# Fitting a nanobody to an acidic, aromatic helix

How can a binder cover a patch of greasy side chains while satisfying the charges around it? The target, a helix-turn-helix XRE-family transcriptional regulator from Termititenax, presents a helix with exposed tyrosines among aspartates and glutamates. Covering the rings keeps them from water, but burying an acid without a partner is costly.

Target sequence: MLKTKKWDSAEHFRDEAEITDYLEYVFADSDPKLIARAIGDVVRARGMLTAARHTGLTKAGLYRSLSESGDPKLSTITKVADFLGYRMAFLPKTKSGKRRQAKAA

Starting nanobody: DVQLVESGGGVVQPGGSLRLSCVASGYISSTLNMGWYRQAPGKEREKVAHILRSGSIAYADSAKGRFTISRDESKNTVYLQMNSLRPEDTAAYYCRALARDTLRFYWGQGTLVTVSS

Here is the predicted structure of the unmutated complex.
């Protein structure tokens, strides 16, 4: 398409704070397809070749697994999280206004 | 497409208060993950606060205890109440929203806040 530009979030990150913010916004909705895509966006922004070297995975495998149609293995996610400078954790899930709701309960 | 329009900026004395408004169109604001950001002259843009679709709220350290983010669904508006303003709060303030279906961020045009005596 001569006019149509496909949106690519990877082209818009300015710094680490924006990347963290993007992931936080996307993870909040708990949608695995969007989460995989968002991780892939950040990996592409940091450099797919560098990510492949760090994780020991192929570029093609990273592209495929970290897409909206992908189903990344847990081992892929942990290696990518390490590459991105994140640590995986389970956080208690909360409802809207959790601090206020927790006091009311 | 989401359109975001900020208002409520102005010139205030140190210690003063302002309420910024961000009116969303094209989406219902409660279906968006939204936040307030600012950029002071010569500095990088920084997050001030966010209010997520879940209702979860977070503040930057510089804003905690002084600023309050809130949402009014009936007006499709997100607010930033800024109290105890300081000269270092002088900046252009921007509203930002993430549309979850496209993972696209949208920005408003900004509203200027000047804190000086």
């Amino acid at each position: 398409m001569l006019k149509t530009k496909k949106w690519d979030s990877a082209e818009h990150f300015r710094d680490e704070a924006e990347i963290t913010d993007y992931l936080e916004y996307v993870f909040a909705d708990s949608d695995p397809k969007l989460i995989a895509r968002a991780i892939g966006d950040v990996v592409r922004a940091r450099g797919m070749l560098t990510a492949a070297r760090h994780t020991g995975l192929t570029k093609a495998g990273l592209y495929r697994s970290l897409s909206e149609s992908g189903d990344p293995k847990l081992s892929t996610i942990t290696k990518v999280a390490d590459f991105l400078g994140y640590r995986m954790a389970f956080l208690p899930k909360t409802k809207s206004g959790k601090r206020r709701q927790a006091k009311a309960a | 497409d989401v359109q975001l329009v900020e208002s409520g900026g102005g010139v205030v004395q140190p210690g003063g208060s302002l309420r910024l408004s961000c009116v969303a169109s094209g989406y219902i604001s409660s279906t968006l993950n939204m936040g307030w950001y600012r950029q002071a002259p010569g500095k990088e843009r920084e997050k001030v606060a966010h209010i997520l679709r879940s209702g979860s709220i977070a503040y930057a350290d510089s804003a905690k205890g002084r600023f309050t983010i809130s949402r009014d669904e009936s007006k499709n508006t997100v607010y930033l109440q800024m109290n105890s303003l300081r000269p270092e709060d002088t900046a252009a303030y921007y509203c930002r929203a993430l549309a979850r279906d496209t993972l696209r961020f949208y920005w408003g045009q900004g509203t200027l806040v000047t804190v000086s005596s």

Numbering runs sequentially along each chain, with no antibody scheme. All structures and changes in binding described here are computational predictions, unchecked by experiment.

Initially, the binder's CDR3 loop lies against target Y22, Y25 and the neighboring helix bearing L34, R37 and A38. CDR1 and CDR2 also reach Y25, while binder K47, a framework residue, pairs with target D21 and E24. Each step edits the best design so far, and edited residues always belong to the binder.

## CDR3 and the target's helices

The first step, R96->D, reverses a charge that forms a salt bridge with target D21. Predicted binding stays about level, and the starting design is kept. The nanobody adopts a different pose, with D96 against target W7 and hydrogen-bonded to H12, so the tie says little about how an acid would fare beside D21.

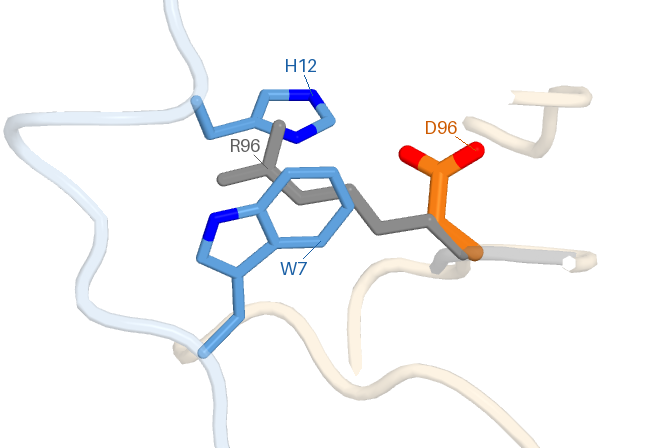
R96->D near target W7 and H12, with the old binder laid onto the new pose, the old side chain gray, the new one orange and target residues blue. In every panel, a dashed line is a polar contact in that particular model; a bond that most other predictions lack is treated as absent in the text.

Next, S54->N/T102->E replaces a serine with no steady contact and a threonine whose backbone hydrogen-bonds to target R37. The pair is predicted to boost binding and is carried forward. N54 and binder L52 now rest on target A28, while E102 keeps the backbone bond. The added packing may help, though neither edit is tested alone.

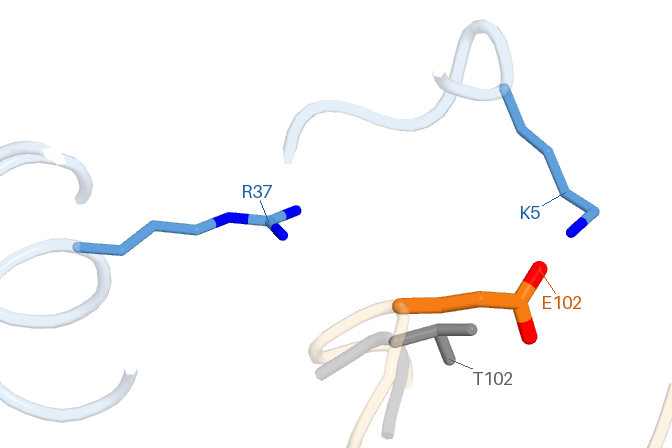
T102->E with target K5 and R37.

In G55->L/I57->Y/R100->H/L103->Y, the first two positions have no steady partner. R100 pairs with target D29 and D31, and L103 nestles among target Y22, V26, L34, R37 and A38. The set is predicted to diminish binding sharply and is discarded. No reliable pose emerges. Histidine is mostly uncharged and tyrosine may crowd the leucine's niche, but these explanations are guesses.

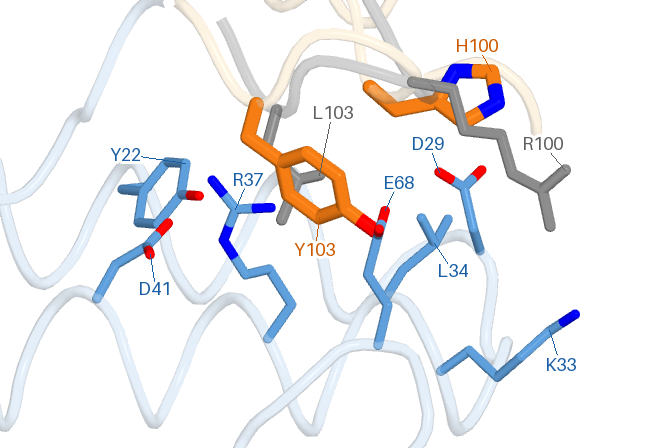
L103->Y/R100->H with target Y22, D29, L34, R37 and D41.

F105->M swaps out a ring lying against target Y22 and Y25. This edit is predicted to boost binding, giving a new best design so far. Methionine touches the same tyrosines, and binder L103 gains a backbone hydrogen bond to Y22. A flexible side chain may let the loop settle more comfortably.

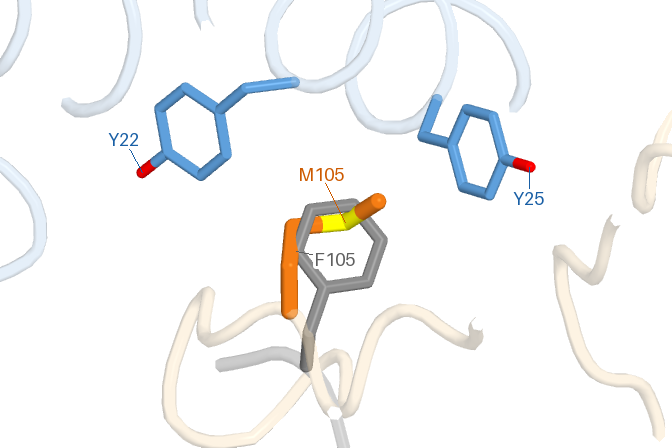
F105->M with target Y22 and Y25.

## The surface around target Y25 and A28

N33->G/R53->G removes an asparagine that touches target Y25 and hydrogen-bonds to its backbone, along with an arginine paired with target D29. Predicted binding hardly changes, and the edits are not kept. The glycines contribute little contact, but the pose shifts and binder L32 reaches target V26 and D29, perhaps making up the loss.

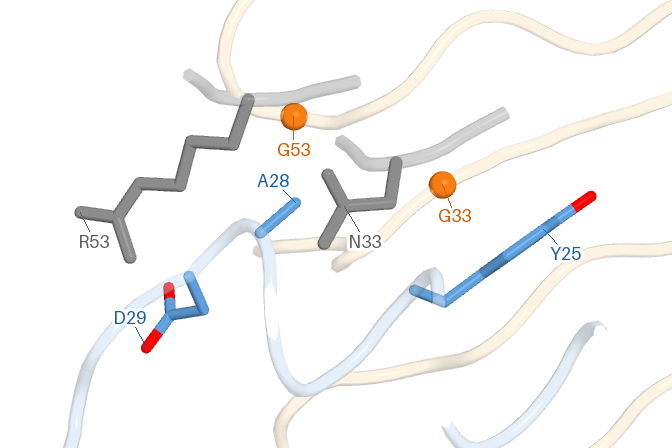
N33->G/R53->G with target Y25, A28 and D29.

The step L52->A/S56->V/A58->G/R96->N alters a leucine on target Y25 and A28, two residues without steady contacts, and the arginine now bridging target E18 and D21. It is predicted to diminish binding greatly and is dropped. A52 only grazes A28, V56 meets target K93, and N96 turns to Y25. In the shifted pose, binder K47 also loses its salt bridge to D21. Leaving that acid short of partners is one plausible cost.

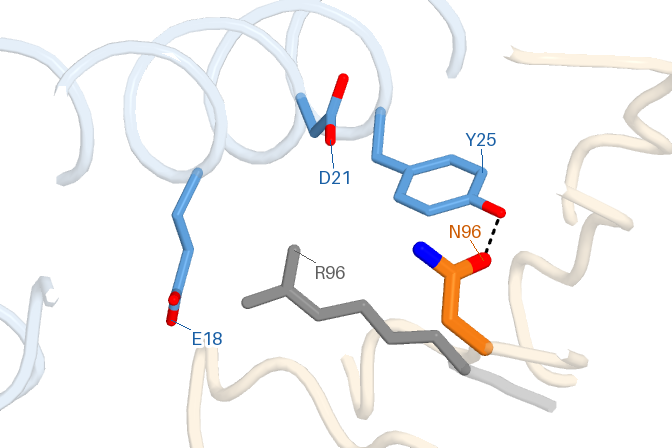
R96->N with target E18, D21 and Y25.

N54->D/R104->A changes residues resting on target A28 and W7, respectively. A large drop in predicted binding rules the pair out. D54 only brushes target A28 and K93, while A104 still touches W7. Both edits make the binder more negative, which probably suits this acidic site poorly.

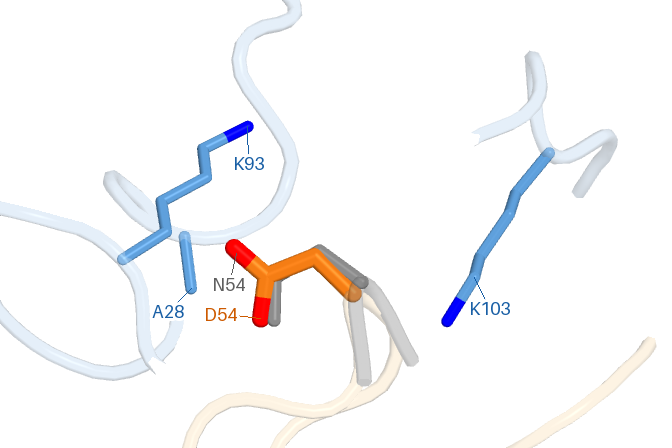
N54->D with target A28, K93 and K103.

L98->V shortens a side chain touching target Y25 and V26. Small as it is, the edit is predicted to diminish binding severely and is rejected. Valine keeps Y25 but loses V26. Binder M105 leaves Y25 for target W7, S9 and H12, and binder R96 loses target E18. Leucine's reach and shape seem to hold the surrounding loop in place.

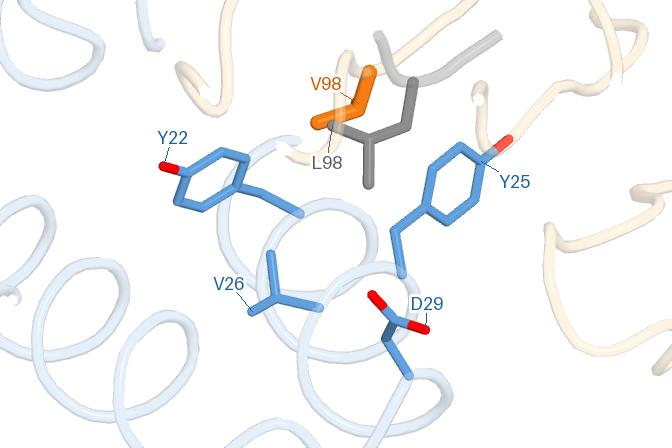
L98->V with target Y22, Y25, V26 and D29.

With L52->F/A58->V/R96->K/E102->G, the residues replaced are the leucine on target Y25 and A28, an alanine without steady contact, the arginine on target E18 and D21, and the glutamate whose backbone binds target R37. Predicted binding falls steeply, so none is kept. F52 retains its partners and K96 still pairs with D21, but G102 loses the backbone bond. The pose shifts, separating the salt bridge between binder R100 and target D29. The damage may be spread over several positions.

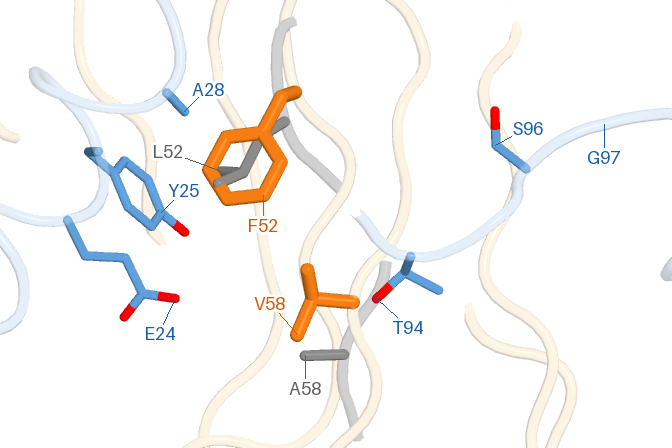
L52->F/A58->V with target E24, Y25, A28 and T94.

I57->V/R96->Q trims an isoleucine with no steady partner and neutralizes the arginine facing target E18 and D21. This combination is predicted to diminish binding and is set aside. Q96 hydrogen-bonds to target Y25, while binder G35 and Y37 lose their bonds to that tyrosine. In this pose, glutamine seems a poor substitute for the salt bridges, although the edits act together.

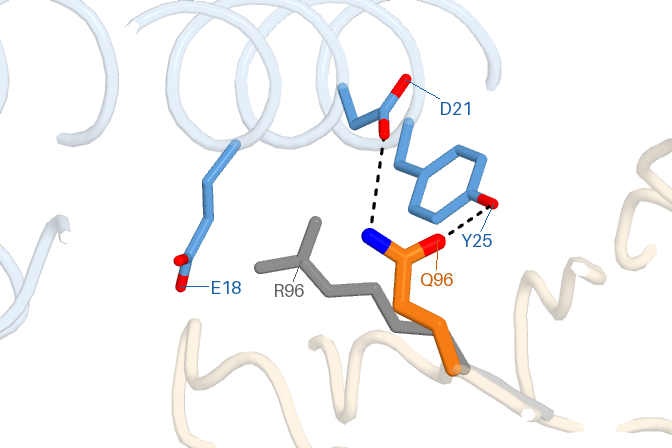
R96->Q with target E18, D21 and Y25.

N33->G now comes alone, removing the asparagine's packing and hydrogen bond at target Y25. The prediction is essentially unchanged, and the best design so far stands. Binder L32 again reaches target V26 and D29, while binder G35 and Y37 give up bonds to Y25. The gains and losses apparently cancel.

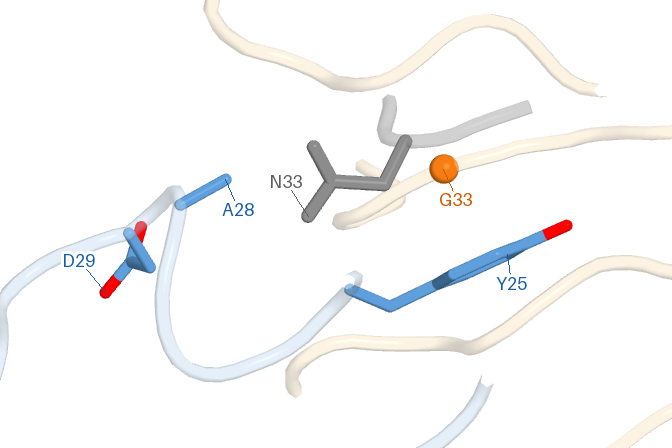
N33->G with target Y25, A28 and D29.

G35->F/R96->S/L103->H/M105->G touches much of the interface. G35 bonds to target Y25 through its backbone, R96 pairs with target E18 and D21, L103 sits between the helices, and M105 covers target Y22 and Y25. The edits are predicted to diminish binding drastically and are abandoned. The complex cannot be modelled with confidence. Losing both charge and hydrophobic packing is a likely cause, but no single edit can be blamed.

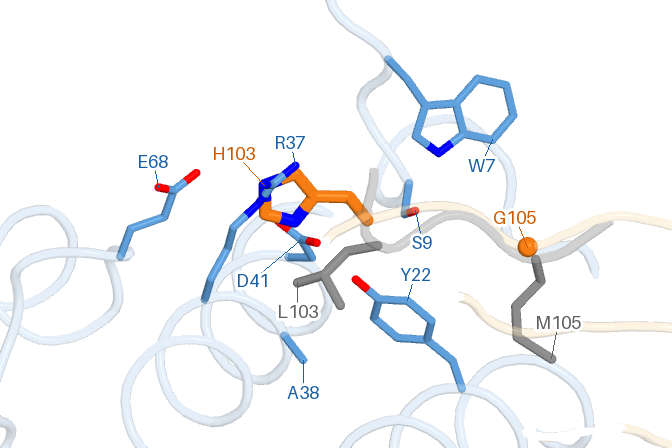
L103->H/M105->G laid onto the earlier design's pose, with target W7, S9, Y22, R37 and A38.

N33->G/L52->A/R53->G/M105->F replaces the asparagine on target Y25, the leucine on Y25 and A28, the arginine on D29 and the methionine on Y22 and Y25. Together these edits are predicted to boost binding, and all are carried forward. The small residues make little contact, but binder L32 spreads across target Y25, V26 and D29, and F105 adds target E18 to the tyrosines. The glycines alone made no difference earlier, so the gain probably involves A52, F105 or their interplay with the glycines. Phenylalanine's merit relative to methionine may depend on its neighbors.

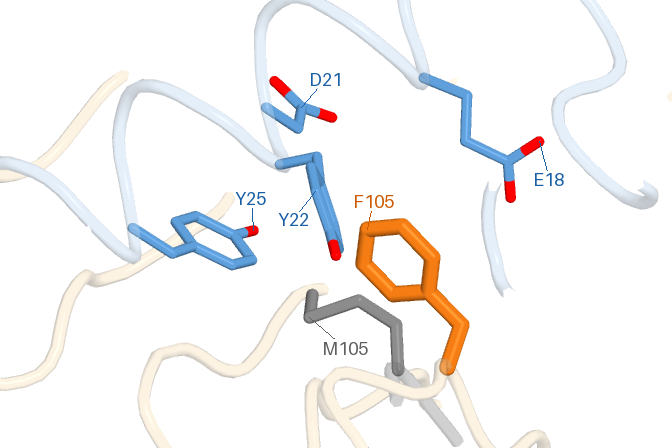
M105->F with target E18, D21, Y22 and Y25.

## CDR1, CDR2 and the edges of the site

I57->V shortens a residue that now just grazes the target's R99 and R100. Predicted binding holds steady, and isoleucine stays. Valine has no lasting contact, so this side chain seems to matter little. That also points to R96->Q as the costlier part of their earlier pairing, albeit in a different background.

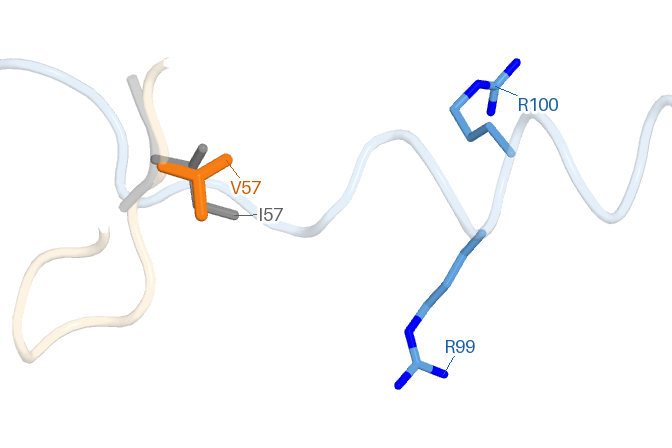
I57->V with the target's R99 and R100.

In G35->F/N54->Y/E102->K/R104->K, the glycine currently has no steady contact, N54 rests on target A28, E102 bonds to target R37 through its backbone, and R104 lies on target W7. The set is predicted to diminish binding markedly and is not adopted. Y54 and K102 keep their predecessors' contacts, F35 meets target Y25, and K104 leaves W7. As the pose shifts, binder Y37 and R96 lose their bonds to target D21. The new ring at 35 may wedge the surfaces apart.

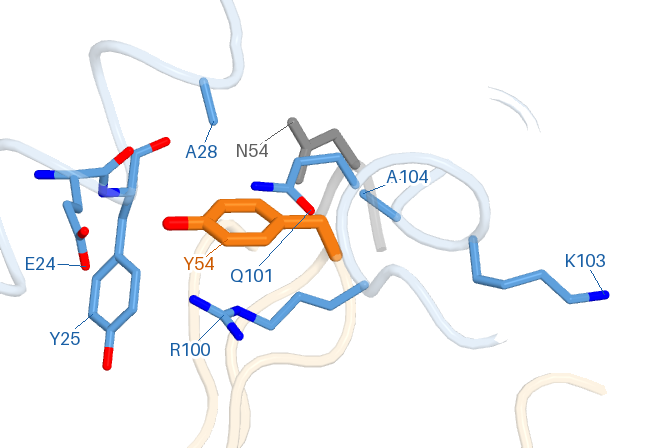
N54->Y with target E24, Y25 and A28.

L32->V shortens the leucine spanning target Y25, V26 and D29. It is predicted to boost binding and becomes part of the best design so far. Valine keeps V26 and D29 but releases Y25. The pose shifts, and binder G35 and Y37 regain hydrogen bonds to that tyrosine, while binder H50 loses its bonds to target E24 and Y25. The smaller side chain probably gives Y25 room to settle against the nanobody.

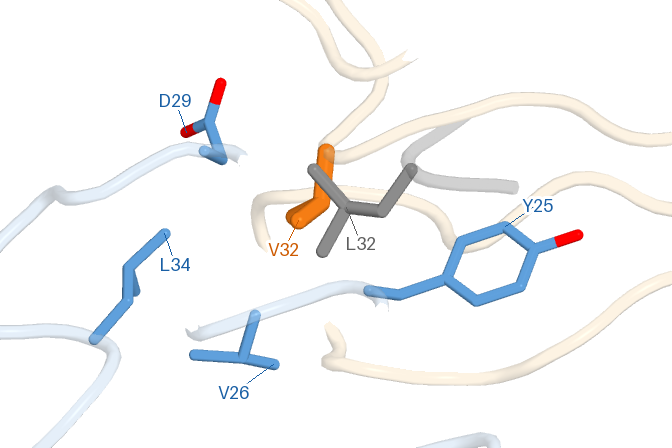
L32->V with target Y25, V26, D29 and L34.

G33->D/A58->P/E102->D/L103->V alters residues that skim target Y25 and T94, the glutamate bonded through its backbone to target R37, and the leucine on target Y22, L34, R37 and A38. Predicted binding is much weaker, and the edits are discarded. The binder takes a different pose, with D33 and P58 lacking steady partners and D102 still bonded to R37. V103 moves toward target Y25 and V26 and leaves A38. A shorter anchor and an extra acid could both contribute.

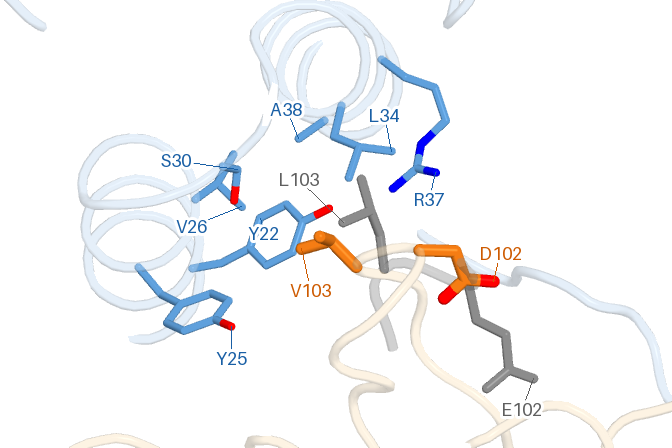
L103->V/E102->D with target Y22, Y25, V26, L34, R37 and A38.

R96->K exchanges the arginine paired with target E18 and D21 for another base. The edit leaves predicted binding much as it was, and arginine is retained. Lysine reaches only D21, suggesting that the E18 bridge is dispensable here.

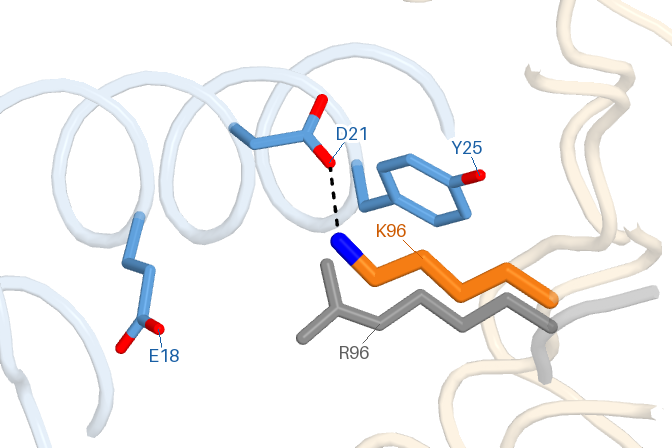
R96->K with target E18, D21 and Y25.

A52->K puts a long, charged side chain where alanine sits against target A28 and D29. It is predicted to diminish binding, so alanine remains. Lysine forms a salt bridge with target E24 and touches Y25 and A28, but the pose shifts. Binder V32 loses target V26, and binder G35 loses its bond to Y25. The new salt bridge apparently cannot repay the disturbed fit.

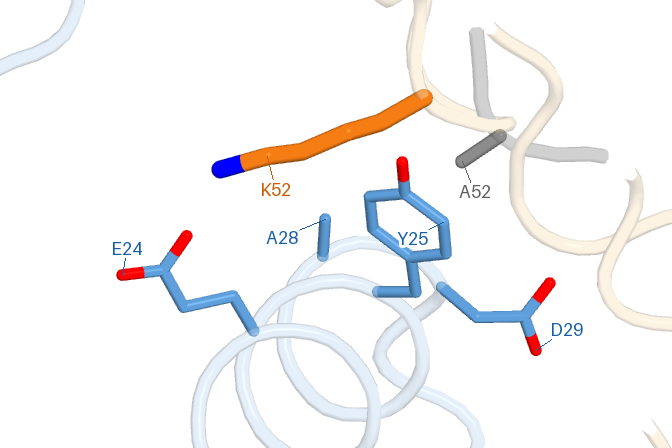
A52->K with target E24, Y25, A28 and D29.

## The whole interface

The best design overall is the one produced by L32->V. It differs from the start by L32->V/N33->G/L52->A/R53->G/S54->N/T102->E, has a confidently modelled interface, and is predicted to bind far more strongly.

Final nanobody: DVQLVESGGGVVQPGGSLRLSCVASGYISSTVGMGWYRQAPGKEREKVAHIAGNGSIAYADSAKGRFTISRDESKNTVYLQMNSLRPEDTAAYYCRALARDELRFYWGQGTLVTVSS

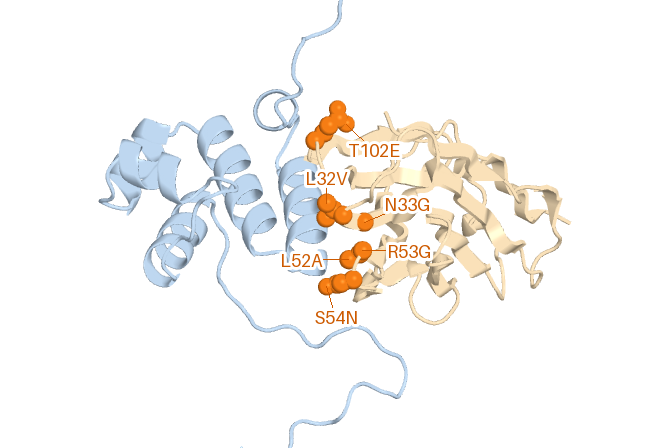
The final complex, with the target pale blue, the binder pale orange and side chains that differ from the start shown as orange spheres.

The predictions favor a hydrophobic CDR3 over the target's Y22 and Y25, with leucine at binder position 98 and phenylalanine or methionine at 105, depending on context. They also favor keeping binder L103 between the helices and R104 on target W7, although those positions were only changed alongside others.

Around this core, the favored design sets binder K47 against target D21 and E24, arginine or lysine at 96 against D21, and binder R100 against target D29 and D31. Binder G35 and Y37 hydrogen-bond to Y25. Near target V26, A28 and D29, the predictions prefer a compact combination of binder V32, G33, A52 and G53, which appears to let CDR2 approach closely enough for backbone hydrogen bonds.

They argue against valine at binder position 98 and lysine at 52. Less certainly, they disfavor a ring at 35, a neutral residue at 96 and extra acids at 33 or 54. On this target, an added contact is expected to help only if it preserves the fit around Y25.